Nanobody substitutions against the chloroplast ATP synthase epsilon chain

Target, the chloroplastic ATP synthase epsilon chain from Pentapetalae: MTLNLCVLTPNRTVWDSEVKEIILSTNSGQIGVLKNHAPIATALDIGILKIRLTNQQWVTMALMGGFARIGNNEITILVNDAEKSIDIDPQEAQQTLKIAEANLNKAEGKRQTIEANLALRRARTRVETILESINRF

Starting nanobody, numbered sequentially along the chain: EVQLVESGGGLVQAGGSLRLSCAASGSISNIYVTGWYRQAPGKQRVVVASIFDTGYIEYSNSVKGRFTISRDNAKNTVYLQMNSLKPEDTAVYYCWLLKRTEFDYWGQGTQVTVSS

Co-folded model of the target and the binder:
């Protein structure tokens, strides 16, 4: 039996293949999933998905929150957005982070602050996804 | 499919300089990032410097201001200029390349020894 991963956004399939392992950041912490893992259904916060391929290489992906279901050696991840590290422009990610930090500093009132914090968390995660991809040990 | 060959390592006194080269051959299209890693005795391999296909560069904090990564696309070669070397820079230095196909490749490594 094989472990199969499917990562979906509203407009596309980001990933659909056999994998050896994933490391998934959930609201309650990080979980590692290998074949024959017990069933889980969980909400996902903004975070990083790490995927170990059948050739033992690792892939990193930024996930912008959603839901994961694990069972019967199938992992289904439904997220608002997802970006593989190799699809992230590192200069654009850094610029977006700087803009998000500035916007938080200028935010006035509760609504603007909530929106600015969300944008900052997304921007940080994109930068961290790139950094995780180059730290491949 | 991709071969990476490092050169330029050796023995140098503290405060000295070395330049490492990493020549790439084979199927060298679709590169996302090329970089240098090092492994000191008894330590795990860690990233030193990276250069992305867009030209964006990232350094570890321990080498910022002392090391410079550069690329010569005509020669398919990435360089690491190491200045103001310290004994703690002693390690095996590896060239590493990640393609947009998710495959990565490693060189054989070159020894750098910095004597006090």
């Amino acid at each position: 039996m094989t472990l199969n991963l499917c990562v979906l956004t509203p407009n596309r399939t980001v990933w659909d293949s056999e994998v050896k392992e994933i490391i998934l950041s959930t609201n309650s912490g990080q979980i590692g999933v290998l074949k024959n893992h017990a069933p889980i259904a969980t909400a996902l916060d903004i975070g990083i998905l790490k995927i170990r391929l059948t050739n033992q290489q690792w892939v990193t992906m930024a996930l912008m929150g959603g839901f994961a279901r694990i069972g019967n050696n199938e992992i289904t991840i439904l997220v608002n957005d997802a970006e593989k590290s190799i699809d992230i422009d590192p200069q654009e990610a850094q610029q977006t982070l700087k803009i998000a930090e500035a916007n938080l500093n200028k935010a006035e009132g509760k609504r603007q602050t909530i929106e600015a914090n969300l944008a900052l968390r997304r921007a940080r995660t994109r930068v961290e996804t790139i950094l995780e991809s180059i730290n491949r040990f | 499919e991709v071969q990476l060959v490092e050169s330029g390592g050796g023995l140098v006194q503290a405060g000295g300089s070395l330049r490492l080269s990493c020549a790439a051959s084979g199927s060298i299209s679709n590169i996302y990032v090329t970089g240098w890693y090092r492994q000191a005795p008894g330590k795990q391999r860690v990233v030193v410097a990276s250069i992305f296909d867009t030209g964006y560069i990232e350094y570890s904090n321990s080498v910022k201001g002392r090391f410079t990564i550069s690329r010569d696309n005509a020669k398919n070669t990435v360089y690491l200029q190491m200045n103001s070397l310290k004994p703690e820079d002693t390690a095996v230095y590896y060239c590493w390349l990640l393609k947009r196909t998710e495959f990565d490749y490693w060189g054989q490594g070159t020894q750098v020894t910095v004597s006090s």

All structures and binding effects described here were computed, not measured.

Variant 1. With Thr54 to Lys in CDR2 and Glu102 to Asp in CDR3, predicted affinity increased. Thr54 had grazed target Pro90, whereas Lys54 lay marginally against the acidic Asp89. The shorter Asp102 kept the salt bridge to target Lys84 and the packing on Val59 but left Ile86, which binder Leu98 now covered. Leucine plausibly suited that hydrophobic side chain better than an acid did, although neither substitution was tested alone. This variant became the current lead.

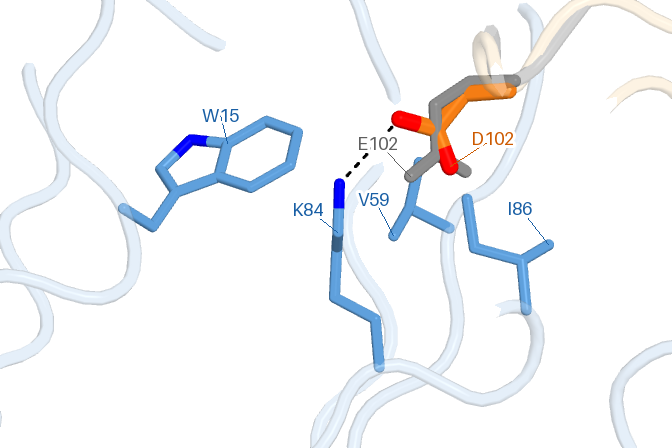
Glu102 to Asp near target Val59, Lys84 and Ile86, with the old side chain gray, the new one orange and target residues blue. The close-ups each come from a single predicted structure, whose polar contacts are dashed; a bond that most other predictions lack is treated as absent in the text.

Variant 2. The substitutions were Lys54 to Asn and Asp102 to Glu. Predicted outcome: a large loss of affinity. Asn54 only brushed target Asp89, Pro90 and Gln91. Glu102 reached Ile86 again but made no salt bridge with Lys84, and binder Tyr56 came off target Gln94. Giving up both the ion pair and a positive charge near Asp89 may explain the loss.

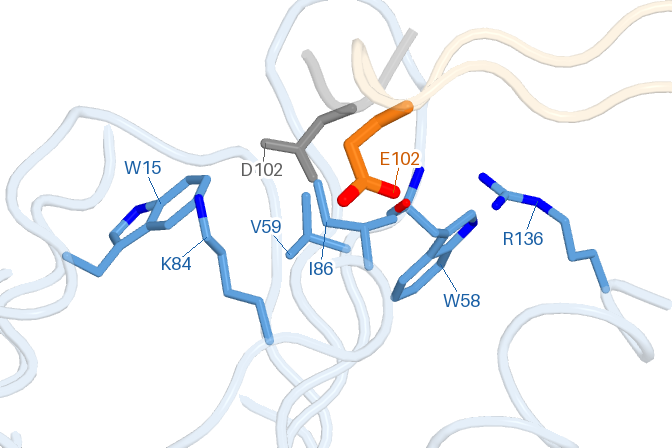
Asp102 to Glu, with target residues including Val59, Lys84 and Ile86.

Variant 3. Taken on its own, Phe52 to Ser in CDR2 appeared to disfavor predicted binding strongly. The phenyl ring had rested on target Pro90 and Ile130, bridging two helices. With serine, the complex could not be modelled reliably, suggesting that this nonpolar patch needed more cover than a small polar side chain could give.

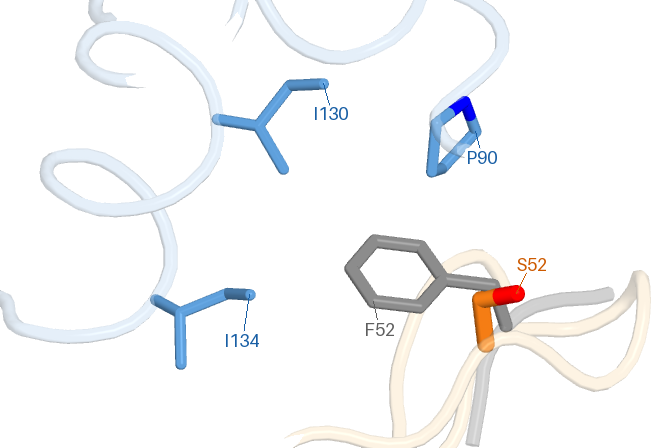
Phe52 to Ser, with target Pro90, Ile130 and Ile134.

Variant 4. Tyr32 to Asn in CDR1, together with Phe52 to Asp, rendered the binder much less potent in the prediction. Tyr32 had packed on target Ser85 and Ile86 and hydrogen-bonded to the backbone of Ser85 and Ile88. No dependable binding geometry emerged, so the new contacts were unknown. Losing two aromatic rings and introducing an acid where Phe52 had met Pro90 and Ile130 could each have contributed.

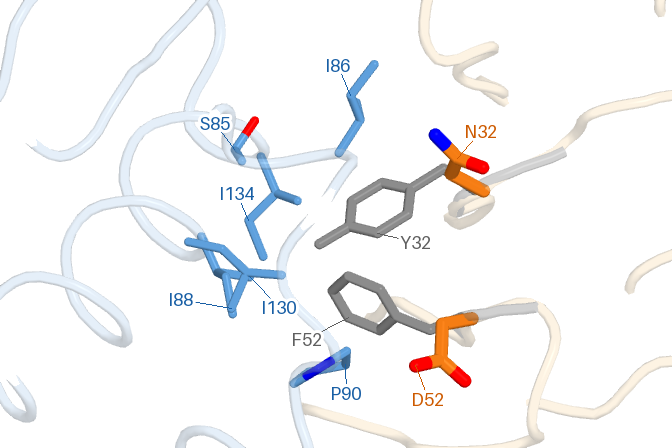
Tyr32 to Asn and Phe52 to Asp, overlaid on the earlier design's pose, with target Ser85, Ile86, Ile88, Pro90, Ile130 and Ile134.

Variant 5. As a result of Glu58 to Ile in CDR2, computed affinity rose. Glu58 had lain against target Leu131, whereas Ile58 packed on Ile134, one helical turn along. Replacing a carboxylate with a branched hydrocarbon probably suited this hydrophobic helix face, and the gain came despite binder Tyr56 losing its contact with Gln94. This became the current lead, carrying Lys54, Ile58 and Asp102.

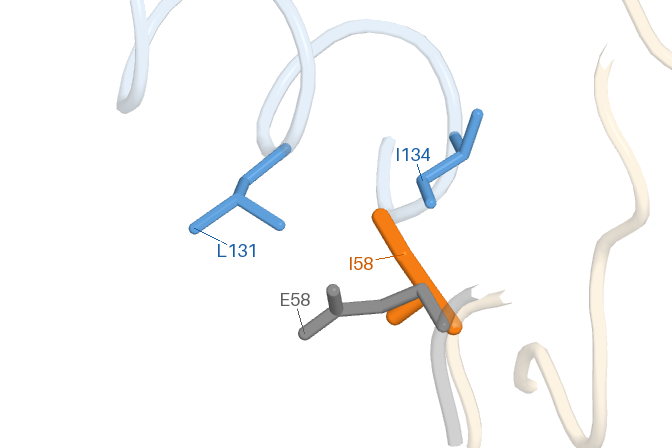
Glu58 to Ile, with target Leu131 and Ile134.

Variant 6. Ile58 to Glu and Asp102 to Glu restored two starting residues, and the predicted outcome was a steep drop in affinity. Glu58 exchanged target Ile134 for Leu131, and binder Tyr56 regained Gln94. Glu102 touched Val59 and Ile86 and this time kept the Lys84 salt bridge. The reversal at 58 likely accounted for part of the drop, given variant 5; the contacts showed no obvious penalty at 102.

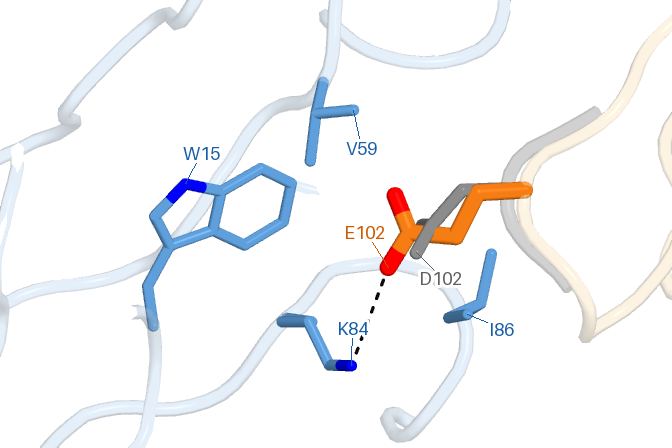
Asp102 to Glu, with target Trp15, Val59, Lys84 and Ile86.

Variant 7. By itself, Arg100 to Leu in CDR3 appeared to weaken modelled binding. Arginine had hydrogen-bonded to the backbone of target Ile86. Leucine packed on the same residue but had no side-chain donor, so the added nonpolar contact apparently did not repay the lost bond.

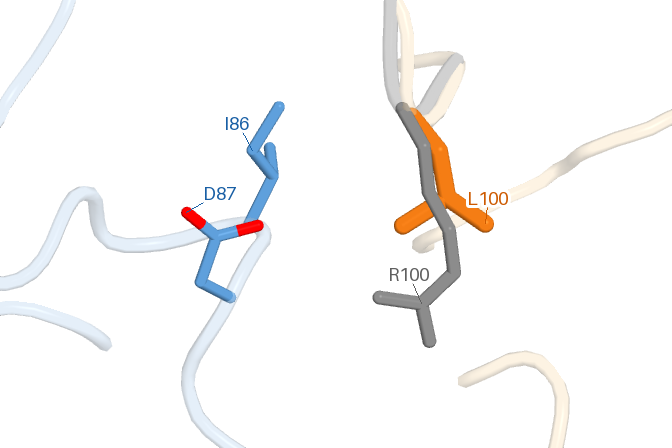
Arg100 to Leu, with target Ile86 and Asp87.

Variant 8. Leu98 to Met in CDR3 made the binder a less potent one by prediction. Leucine had packed on target Ile86, while the longer, more flexible methionine only skimmed Ser133 and Arg136. Binder Phe52 picked up Ile134, but Tyr37 lost its packing there, and Tyr32 lost both its packing on Ser85 and its bond to Ile88. Leucine's branched shape may therefore have helped seat the surrounding interface.

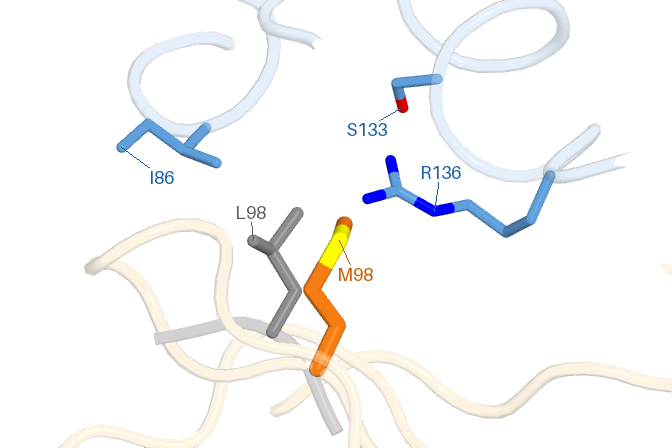
Leu98 to Met, with target Ile86, Ser133 and Arg136.

Variant 9. Following Ser50 to Trp in CDR2, expected affinity fell sharply. Serine had made only glancing contact with target Ile134. Tryptophan packed against it, but binder Tyr37 lost its own packing on Ile134 and Tyr32 lost its packing on Ser85. The bulky indole seemed to crowd out existing contacts.

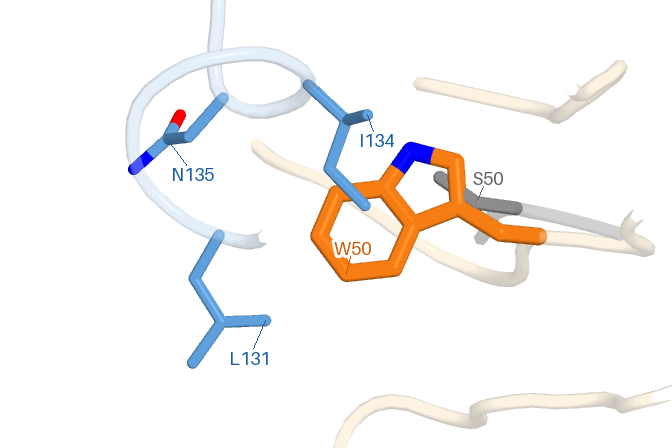
Ser50 to Trp, with target Leu131, Ile134 and Asn135.

Variant 10. Lys54 to His was paired with Asp102 to Glu. Predicted outcome: a loss of affinity. In the current lead, Lys54 formed a salt bridge with target Asp89; histidine, shorter and mostly uncharged, found no stable partner. Glu102 kept Val59 and the Lys84 salt bridge and added Ile86. The missing Asp89 ion pair was the more visible cost, though the two effects could not be separated.

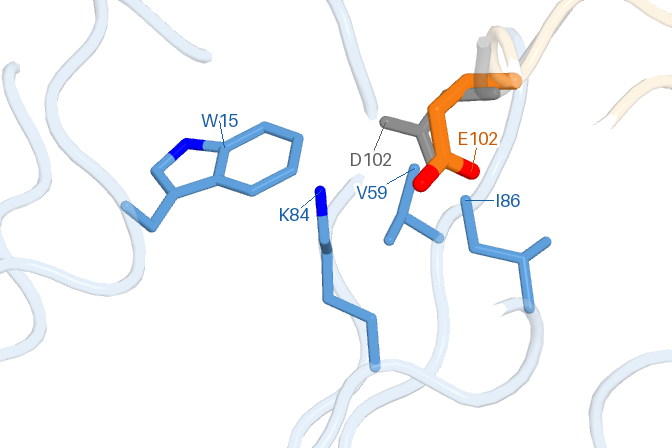
Asp102 to Glu, with target Val59, Lys84, Ile86 and Trp15.

Variant 11. On its own, Phe103 to Arg in CDR3 appeared roughly neutral for predicted binding. Phenylalanine had just reached target Asn55 and Gln57, and arginine just reached Gln57. Such a peripheral position probably contributed little with either side chain. The current lead kept Phe103.

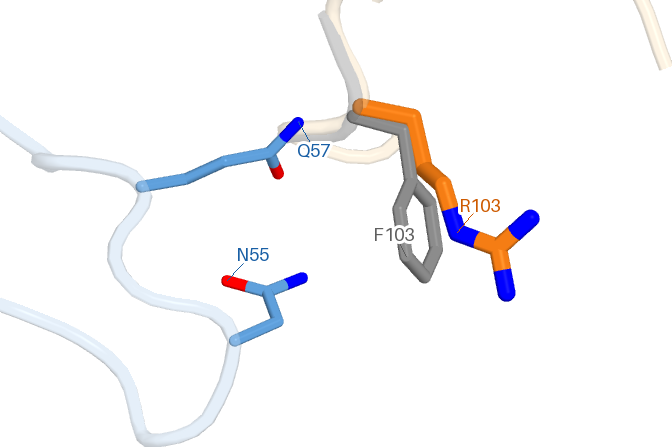
Phe103 to Arg, with target Asn55 and Gln57.

Variant 12. Ser50 to Gln left the binder far less potent in the model. Like serine, glutamine merely grazed target Ile134, and binder Tyr56 regained Gln94, so the contacts did not explain the loss. Together with variant 9, it suggested little room for a larger side chain here.

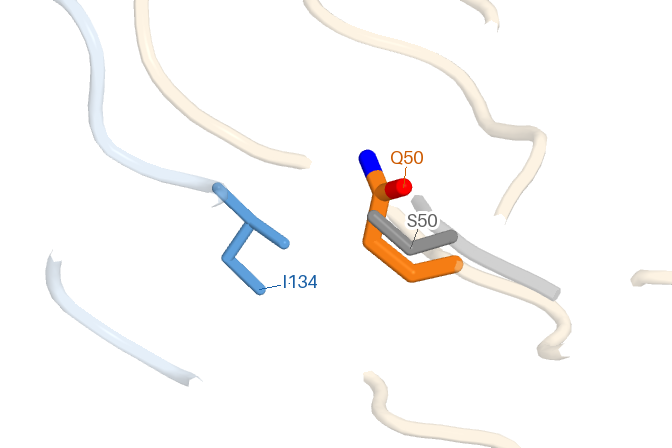
Ser50 to Gln, with target Ile134.

Variant 13. As a result of Tyr32 to Thr and Ser50 to Arg, predicted affinity decreased greatly. The nanobody adopted a different pose. Thr32 lay loosely by target Asn117, with none of tyrosine's contacts to Ser85, Ile86 and Ile88. Arg50 left Ile134 and hydrogen-bonded to Thr113 and the backbone of Ala107. Either the missing ring or the added bulk could have destabilized the original arrangement.

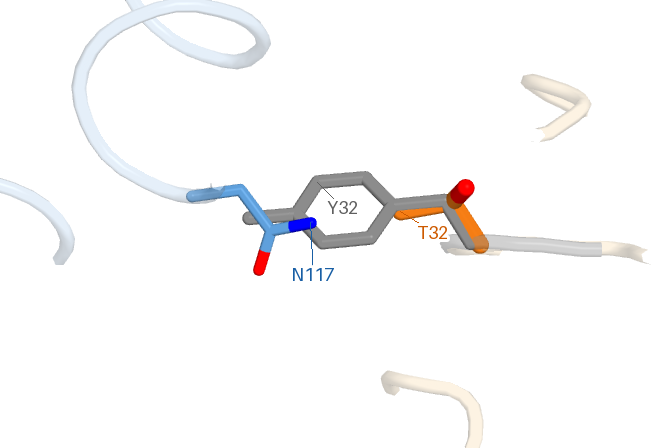
Tyr32 to Thr, with the old binder overlaid on the new pose beside target Asn117.

Variant 14. For Phe52 to Tyr with Phe103 to Thr, the predicted outcome was reduced affinity. Tyr52 kept the packing on target Pro90 and Ile130, while Thr103 lost the faint contact with Asn55 and remained marginal at Gln57. The contacts gave no clear cause. Since position 103 had tolerated arginine, a hydroxyl beside the nonpolar patch was a plausible but unproven explanation.

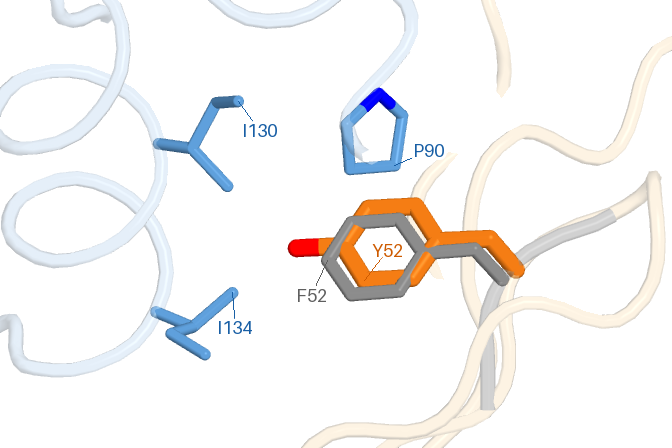
Phe52 to Tyr, with target Pro90, Ile130 and Ile134.

Variant 15. Taken alone, Phe52 to Ile appeared highly unfavorable for computed binding. Isoleucine held target Pro90 but no longer reached Ile130. The binder also lost the Tyr32 bond to Ile88, the Tyr37 packing on Ile134 and the Leu98 packing on Ile86. Hydrophobicity alone seemed insufficient; the ring's reach and flat shape probably mattered too.

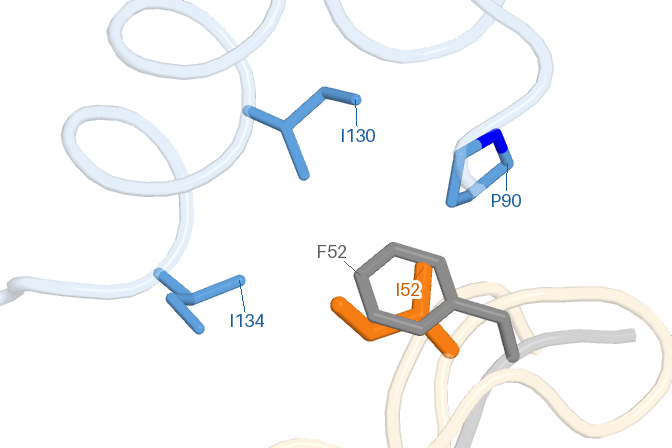
Phe52 to Ile, with target Pro90, Ile130 and Ile134.

Variant 16. Tyr32 to Phe and Arg100 to Glu rendered the binder much less potent by prediction. Phe32 still packed on target Ser85 and Ile86 but, lacking the hydroxyl, lost the backbone bonds to Ser85 and Ile88. Glu100 lost arginine's bond to Ile86 and scarcely contacted it, and binder Tyr37 stopped packing on Ile134. The lost hydrogen bonds were a likely cause, perhaps compounded by an acid near target Asp87.

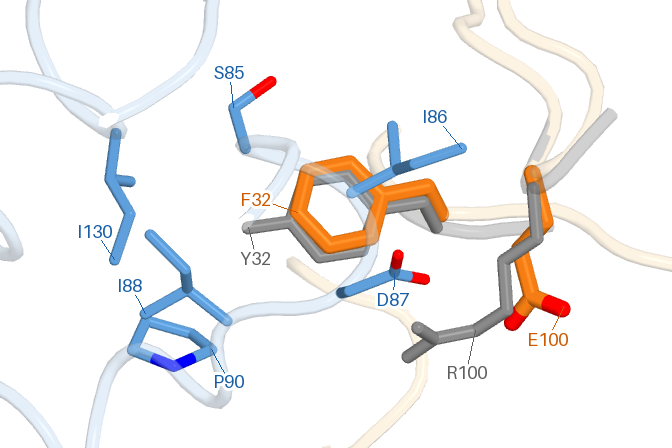
Tyr32 to Phe and Arg100 to Glu, with target residues including Ser85, Ile86, Asp87 and Ile88.

Variant 5 was the best design overall, carrying Thr54 to Lys, Glu58 to Ile and Glu102 to Asp. It was predicted to bind far better than the starting nanobody, with a confidently modelled interface.

Final sequence: EVQLVESGGGLVQAGGSLRLSCAASGSISNIYVTGWYRQAPGKQRVVVASIFDKGYIIYSNSVKGRFTISRDNAKNTVYLQMNSLKPEDTAVYYCWLLKRTDFDYWGQGTQVTVSS

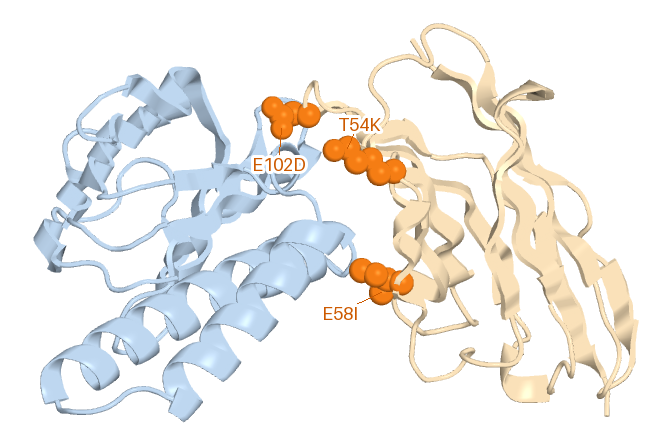
The final complex, with the target pale blue, the binder pale orange and side chains differing from the start as orange spheres.

Against this target, the predictions favored a closely fitted hydrophobic core: binder Phe52 across target Pro90 and Ile130, Leu98 on Ile86, and Ile58 on Ile134. Around it, they favored side chains able to hydrogen-bond to the target backbone from Ser85 to Ile88, namely Tyr32 and Arg100. Complementary charges completed the best design, with Lys54 facing target Asp89 and Asp102 facing Lys84, although neither was tested in isolation.

Several other binder residues supported the modelled interface but were never varied. Tyr37 and Trp96 met target Ile134, Arg45 and Trp106 met Phe137, Tyr56 met Pro90 and Gln91, and Asp104 paired with Gln57 and Arg136. Position 103 was the only one shown to tolerate a very different side chain.

The predictions argued against enlarging Ser50, replacing the ring at 52 with a smaller side chain, exchanging Leu98 for methionine, placing an acid at 58, or removing the hydrogen-bond donors at 32 and 100. Every variant that restored Glu102 also fared worse, always alongside another substitution. Overall, they favored filling the nonpolar surface without crowding it while preserving the backbone hydrogen bonds.